# Designing a minibinder for a nuclear transport factor 2 family protein

The target is a nuclear transport factor 2 family protein from Actinomycetes.

Target sequence: MTHPAADRLADAINRHDLDALTACFAPGYATTFPAHPSRSFTGRDQVRSNWEKLFAAFPDIKATVTGVARTDDGVWAEWEFDGSGPDGARFHQRGVIVMVVEGELIARTRFYMEPVDAPQP

Starting binder sequence: EKYKLSIEELREYFKNLVKRLKEEAKKRGLTEEEFKEFLQKNRPIDLVQYDLPDEFENKEEADKYWEEIFEKMKKLLEKFVEKVKEERQ

Predicted complex (target, then binder):
Amino acid sequence: MTHPAADRLADAINRHDLDALTACFAPGYATTFPAHPSRSFTGRDQVRSNWEKLFAAFPDIKATVTGVARTDDGVWAEWEFDGSGPDGARFHQRGVIVMVVEGELIARTRFYMEPVDAPQP
Amino acid sequence: EKYKLSIEELREYFKNLVKRLKEEAKKRGLTEEEFKEFLQKNRPIDLVQYDLPDEFENKEEADKYWEEIFEKMKKLLEKFVEKVKEERQ
Repeated sequence: MTHPAADRLADAINRHDLDALTACFAPGYATTFPAHPSRSFTGRDQVRSNWEKLFAAFPDIKATVTGVARTDDGVWAEWEFDGSGPDGARFHQRGVIVMVVEGELIARTRFYMEPVDAPQP
Repeated sequence: EKYKLSIEELREYFKNLVKRLKEEAKKRGLTEEEFKEFLQKNRPIDLVQYDLPDEFENKEEADKYWEEIFEKMKKLLEKFVEKVKEERQ
């Protein structure tokens, strides 16, 4: 199950292509993080900046769209992000990104992403 | 005039931060596995991803920012060490 806007974003992330990644978003893009409101921002240049830091910290980071539910104005997409860094640092998250799509561009999102707990012994 | 971190410079700051934290963990008696657990529970990216400026007035201000991050992480490490030592009892 797929959605073109989510697939384009995942592909750009997986190629670590900051230009392609930024181009997935509308110029007036805005996002909120309902559980972490202080992380909210506007502008796709901030998306680029945030992902540049992730690519720097986790040179192997990858993104997977694990499920979608289409809506009238976009998609609710399940995502997994997984990357490793020096000395066992890990970025492993699962959750849902609610995406409003205008034309082919992501115009607004709400992020519900959470760190994945380490496996229990 | 402004100092903008390249992705390579940013990567080096992350590497150095983790290296310094590993040295501090060793001084405090953590095993390699315990340090890995610390990093999984206290991710440096969570402190910087939404806060790190795109540019600094100069390199010295960038170094100062990253020193502040190191100090914050070192405090988290000290708390983690206390917890580990209690669990060893």

Every structure and every verdict on binding here comes from computation, not from laboratory measurement.

1. What happens when the binder has lysine in place of Arg11, isoleucine in place of Leu39 and proline in place of loop residue Leu52? The predicted effect is strongly negative. Originally, Arg11 on helix 1 hydrogen-bonds to the backbone of target Phe55 and Ala56, Leu39 on helix 2 meets target Asp87, and Leu52 rests against target Lys53. The variant cannot be placed reliably. Lysine offers fewer hydrogen-bond donors and proline constrains a loop, but the mutations cannot be judged separately.

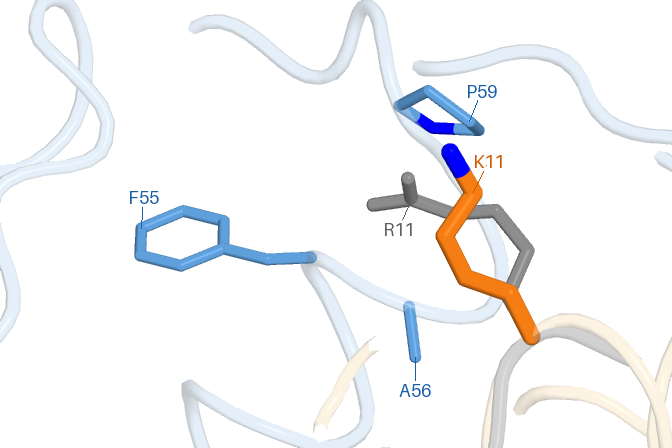
Lysine in place of Arg11, overlaid on the earlier pose by target Phe55, Ala56 and Pro59, with the old side chain gray, the new one orange and target residues blue. These views use one predicted model apiece and draw its polar contacts as dashes; a bond that most other predictions lack is treated as absent in the text.

2. How does the binder fare with asparagine in place of Asp54, in a loop? The computed outcome is essentially unchanged, so the starting design remains the running best. Both side chains hydrogen-bond to target Ser49, suggesting that the negative charge is dispensable here.

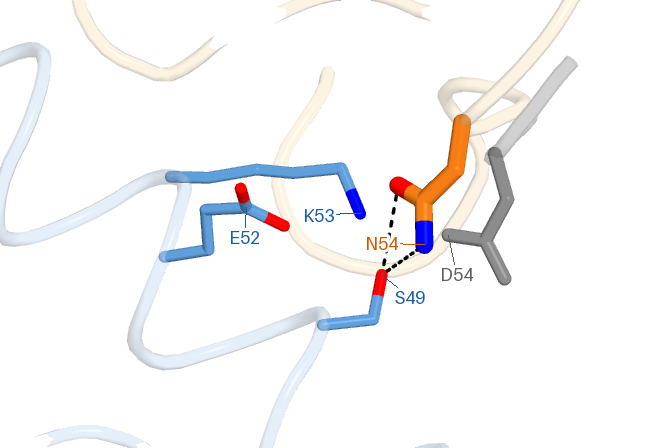
Asparagine in place of Asp54, with target Ser49, Glu52 and Lys53.

3. What about tyrosine in place of Asp54? This mutation is computed to be highly unfavorable. The hydrogen bond to target Ser49 disappears, and the ring finds no lasting contact. Together with the previous step, this points to a need for a short polar side chain.

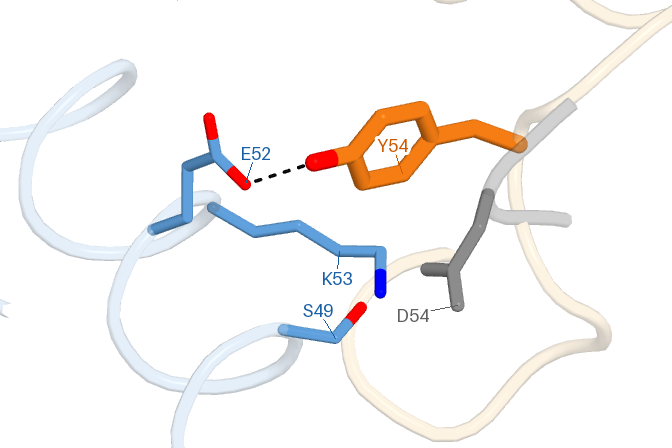
Tyrosine in place of Asp54, with target Ser49, Glu52 and Lys53.

4. What does phenylalanine in place of the binder's Leu52 do? It is predicted to stabilize the complex, and this variant becomes the running best. Like leucine, the ring lies against target Lys53. Elsewhere, binder Asp46 gains a salt bridge with target Arg39, and binder Val48 reaches target Lys53. The benefit may therefore come from how the neighboring residues settle.

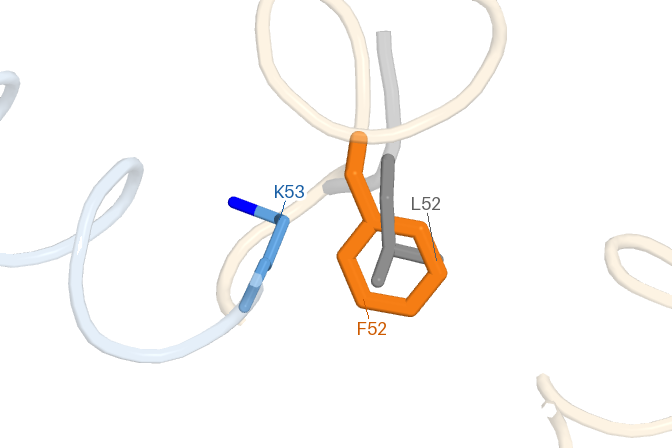
Phenylalanine in place of Leu52, beside target Lys53.

5. How does the binder respond to glutamine in place of Phe14, leucine in place of Glu33 and glutamine in place of Tyr50? It underperforms badly in silico, with no dependable docking arrangement. Phe14 on helix 1 had covered target Ala57, Glu33 on helix 2 had only grazed target Pro121, and Tyr50 on helix 3 had met target Phe33, Arg39 and Asn50. Losing aromatic surface is a plausible cause, though no single mutation is isolated.

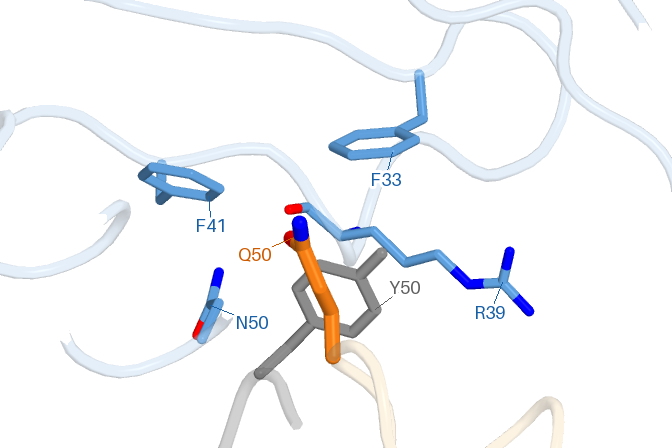
Glutamine in place of Tyr50, with target Phe33, Arg39, Phe41 and Asn50.

6. What follows from glutamine in place of the binder's Arg43, arginine in place of Ile45 and leucine in place of Tyr50? The trio is predicted to destabilize the complex severely, leaving its geometry uncertain. In the running best, loop residue Arg43 leans on target Phe91, while Ile45 on helix 3 nestles among target Lys53, Leu54, Phe58 and Phe91. A positive charge seems ill suited to that largely nonpolar patch, but losing Arg43 or the Tyr50 ring could also matter.

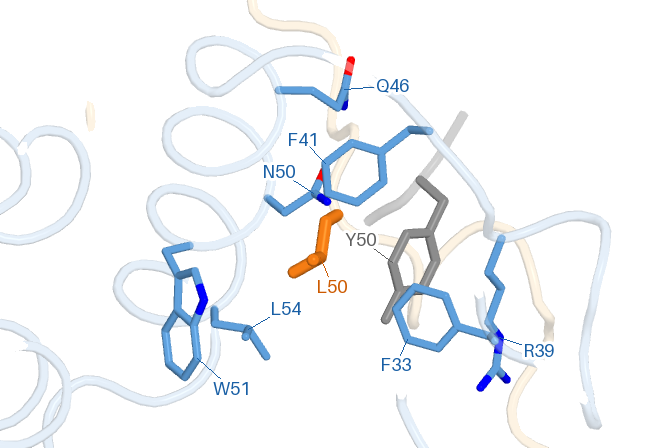
Leucine in place of Tyr50, overlaid on the earlier pose near target Phe33, Arg39, Asn50 and their neighbors.

7. What if the binder takes glycine in place of Lys22, valine in place of Glu33 and serine in place of Arg43? The predicted effect is sharply negative, and no trustworthy binding mode emerges. Glycine cannot form the salt bridge that Lys22 makes with target Asp87, and it may weaken helix 1. Serine has far less reach toward target Phe91 than arginine, while Glu33 had little contact to lose. Their individual shares are unknown.

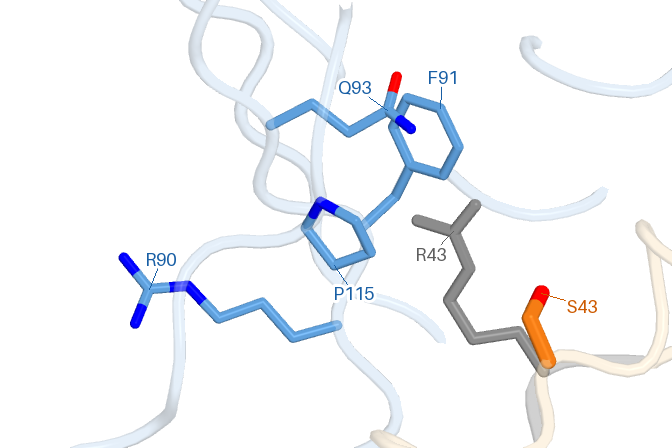
Serine in place of Arg43, overlaid on the earlier pose by target Arg90, Phe91, Gln93 and Pro115.

8. How does the binder do with valine in place of Ile7 on helix 1, and phenylalanine in place of both Ile45 and Gln49 on helix 3? The combination is computed to be very unfavorable. Val7 keeps target Ala56 but loses Phe55. Both new rings meet target Leu54 and Phe91, yet the binder shifts: its Arg11 loses the hydrogen bond to target Phe55, and its Lys22 and Arg43 lose packing against target Asp87 and Phe91, respectively. The added bulk may displace it.

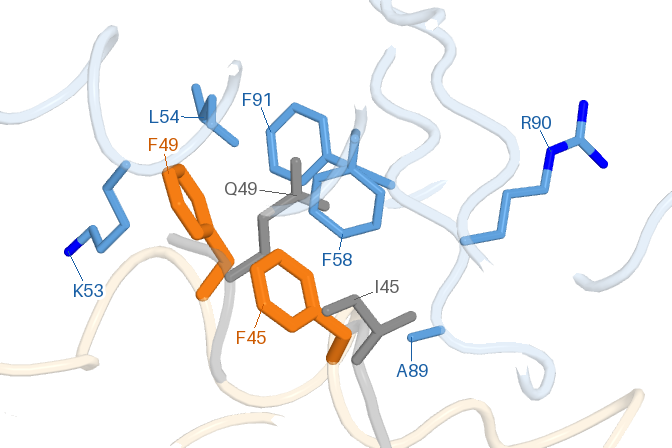
Phenylalanine in place of Ile45 and Gln49, with the old binder overlaid on the new pose near target Lys53, Leu54, Phe58 and Phe91.

9. What does threonine in place of Arg43 do by itself? The variant underperforms by a wide margin in silico. Arginine had lain against target Phe91, despite the like charge of target Arg39 nearby, whereas threonine only brushes target Phe58 and Arg90. The binder moves, rearranging its helix 1 contacts and breaking the hydrogen bond from its Arg11 to target Phe55. Arginine's long side chain probably helps set the orientation.

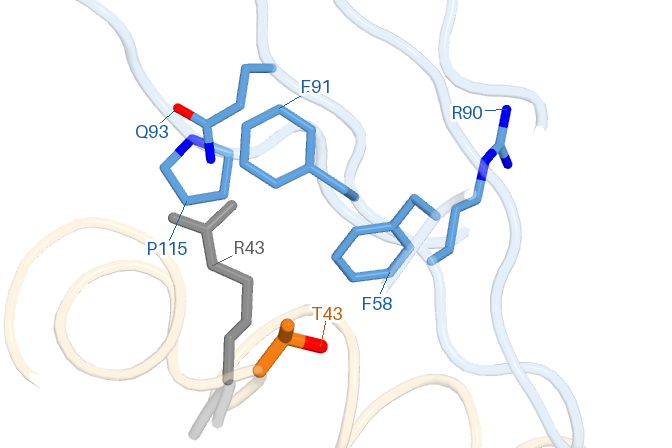
Threonine in place of Arg43, with target Phe58, Arg90, Phe91, Gln93 and Pro115.

10. What comes of glycine in place of the binder's Arg11, alanine in place of Leu39 and glutamate in place of Ile45? These mutations are predicted to destabilize the complex greatly, and its arrangement becomes unclear. They remove the side chain that bonds to the target backbone, trim the one now touching target Ala89, and put a charge where isoleucine met target Leu54, Phe58 and Phe91. Any of these could contribute.

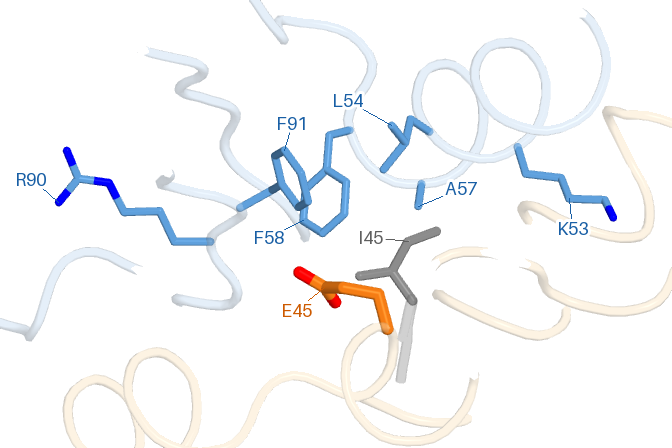
Glutamate in place of Ile45, with target Lys53, Leu54, Phe58, Phe91 and their neighbors.

11. How does glutamate in place of the binder's Gln49 fare alone? Its predicted effect is heavily negative, with no reliable placement on the target. Glutamine had rested against target Asn50 and Leu54. Glutamate is nearly the same shape, so the likely problem is the cost of shielding a charge from water beside the leucine.

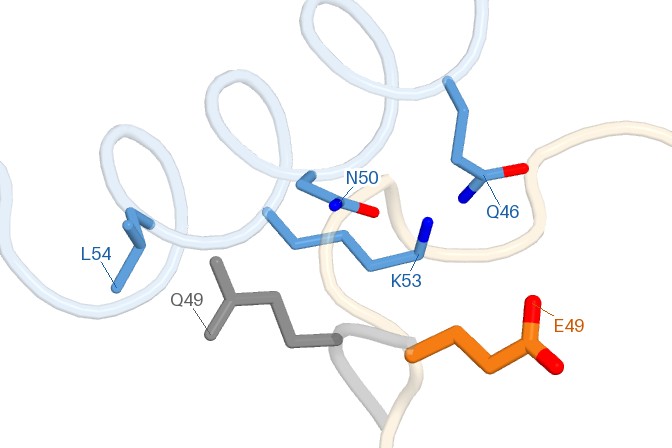
Glutamate in place of Gln49, overlaid on the earlier pose by target Gln46, Asn50, Lys53 and Leu54.

12. What is the effect of tryptophan in place of Val48, on the binder's helix 3? It is computed to be deeply unfavorable. Valine had fitted against target Lys53, and the variant yields no credible bound structure. The much larger indole ring probably lacks room there.

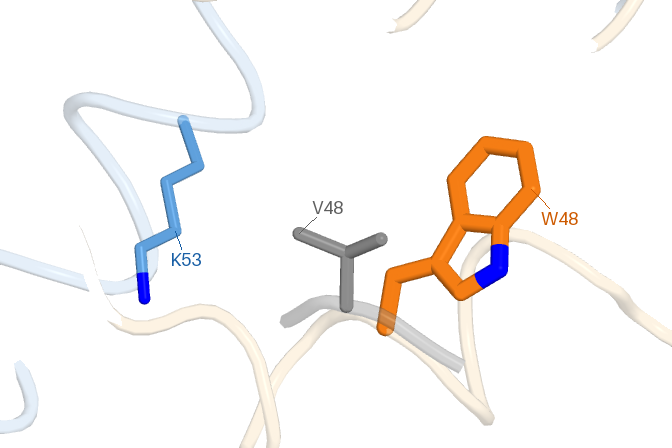
Tryptophan in place of Val48, beside target Lys53.

13. What about arginine in place of Lys36, on the binder's helix 2? It makes no real difference in silico and is not kept. Lysine skims target Asp87, and arginine skims Asp87 and Gly88. Keeping the charge at such a peripheral position seems to alter little.

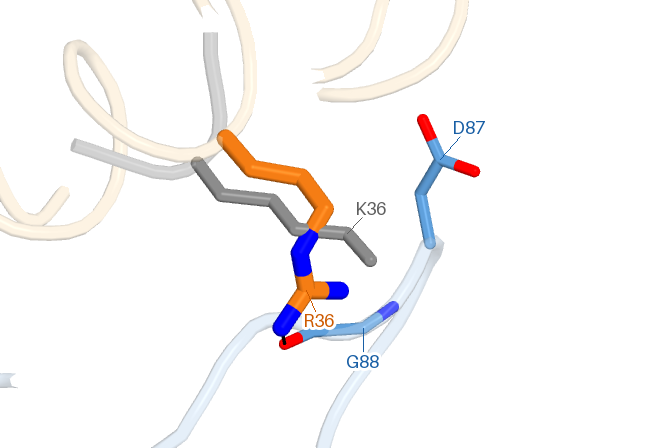
Arginine in place of Lys36, with target Asp87 and Gly88.

14. What happens with valine in place of Tyr65, on the binder's helix 4? The predicted effect is positive, and Val65 joins Phe52 in the running best. Neither tyrosine nor valine holds a contact with the target, so the effect is presumably indirect. Binder Lys4 gains a salt bridge with target Glu52, Phe14 reaches target Pro86, and Gln49 hydrogen-bonds to the backbone of target Asn50. Meanwhile, binder Ile45 leaves target Leu54, and Tyr50 leaves target Phe33 and Asn50.

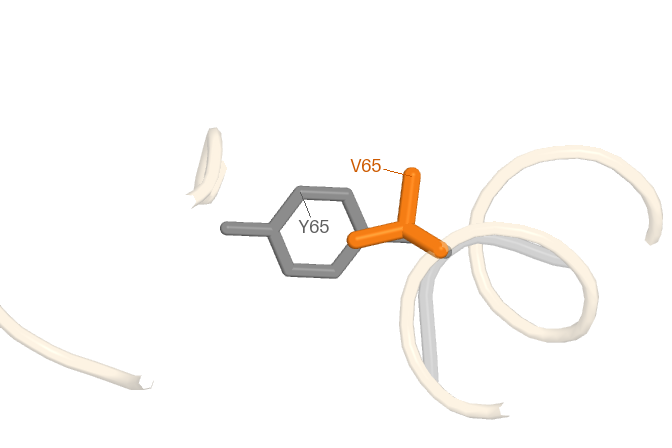
Valine in place of Tyr65, with no target residue close enough to show.

15. How does leucine in place of the binder's Ile45 compare? It underperforms the running best in silico. Leucine keeps target Lys53 and Phe58 and adds Leu54 and Ala57, but loses Phe91, as does binder Arg43. Binder Val18 newly reaches target Ala89. Since the two isomers are similarly nonpolar, branching and shape appear to matter here.

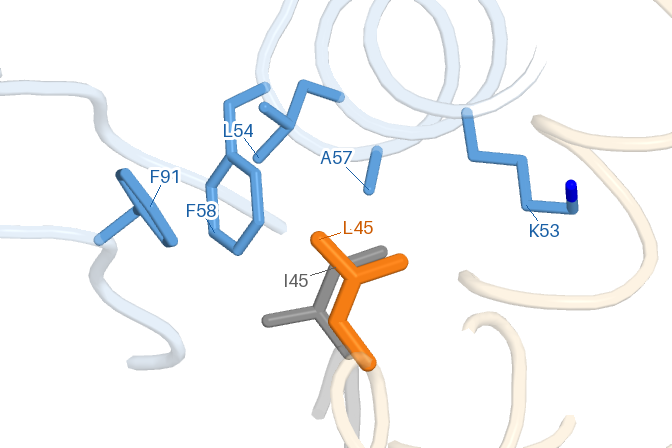
Leucine in place of Ile45, with target Lys53, Leu54, Ala57, Phe58 and Phe91.

16. What does glutamate in place of the binder's Tyr50 do? The mutation is computed to be about neutral and is not carried forward. Tyrosine had retained contact only with target Arg39, and glutamate forms no lasting interaction, despite its complementary charge. Other contacts come and go, with binder Ile45 regaining target Leu54. The ring appears dispensable in this version of the binder.

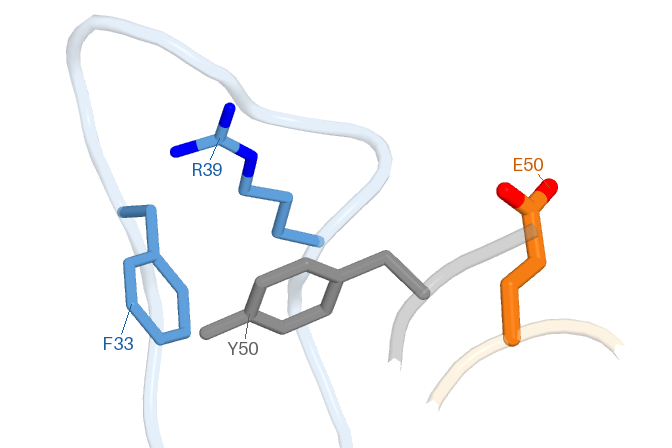
Glutamate in place of Tyr50, with target Phe33 and Arg39.

17. What if the binder has isoleucine in place of Gln49, leucine in place of Phe52 and tyrosine in place of Phe80? It outperforms the running best in silico, and all three mutations are kept. Ile49 gives up glutamine's hydrogen bond to target Asn50 but offers a nonpolar surface to target Lys53 and Leu54. Phe52 had drifted out of contact, whereas Leu52 touches target Lys53 and makes a backbone hydrogen bond to it. Position 80, on helix 4, has no steady target contact with either residue. Binder Ile45 loses target Phe91, and the credit cannot yet be divided.

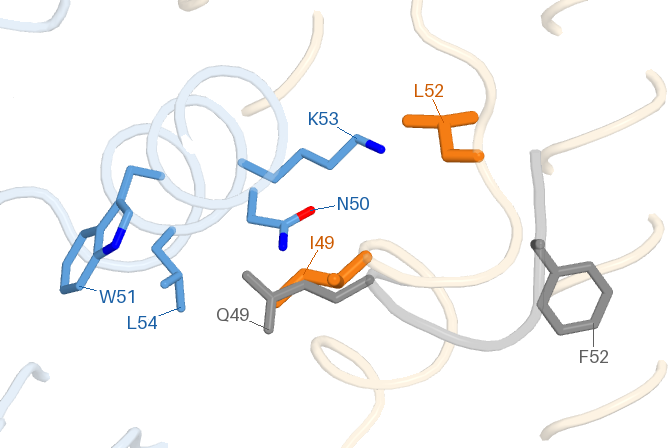
Isoleucine in place of Gln49 and leucine in place of Phe52, with target Asn50, Trp51, Lys53 and Leu54.

18. What does phenylalanine in place of Leu52 do in this setting? The predicted effect is negligible, so leucine stays. Phenylalanine loses both the packing and the backbone hydrogen bond with target Lys53, while binder Leu10, Phe14 and Arg43 gain contacts with target Lys53, Phe58 and Gln93, respectively. The previous gain therefore probably owes more to Ile49, Tyr80 or both, and the benefit of Phe52 in step 4 seems to depend on context.

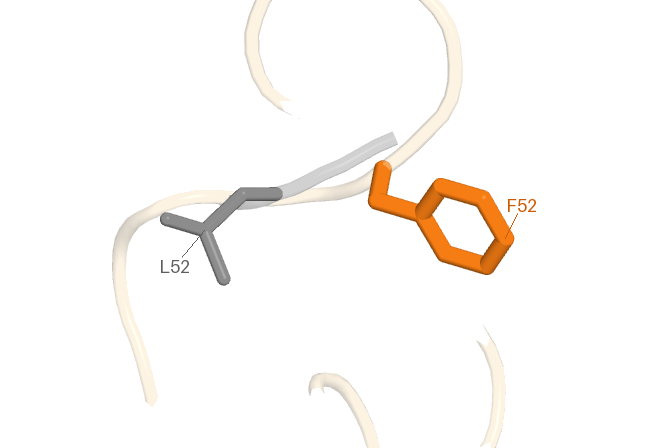
Phenylalanine in place of Leu52, with the old binder overlaid on the new pose and no target residue near enough to show.

The best design overall comes from step 17 and differs from the start by Ile49, Val65 and Tyr80. It far outperforms the starting binder in silico, and its interface is predicted with confidence.

Final binder sequence: EKYKLSIEELREYFKNLVKRLKEEAKKRGLTEEEFKEFLQKNRPIDLVIYDLPDEFENKEEADKVWEEIFEKMKKLLEKYVEKVKEERQ

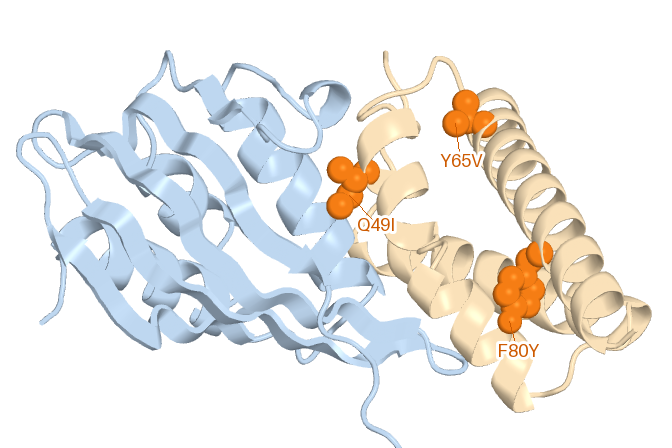
The final complex, with the target pale blue, the binder pale orange and side chains that differ from the start as orange spheres.

The predictions favor a binder that covers the target helix around Lys53 to Ala57, along with Phe58, using moderately sized nonpolar side chains: isoleucine at 45, valine at 48 and isoleucine at 49, with leucine or phenylalanine at 52. They also favor the long Arg43 against target Phe91 and a short hydrogen-bonding residue, aspartate or asparagine, at 54 for target Ser49. Away from the interface, valine is preferred to tyrosine at 65.

Binder helix 1 supplies the other main contact surface. Ile7, Leu10 and Phe14 lie along the same target helix, Arg11 bonds to the backbone of target Phe55 and Ala56, and Lys22 pairs with target Asp87. None of these is tested alone, so their individual importance is inferred.

Binder positions 36 and 50 tolerate arginine and glutamate, respectively. The predictions argue against a negative charge at 49, large rings at 48 or 54, a short side chain at 43, and even the modest change to leucine at 45.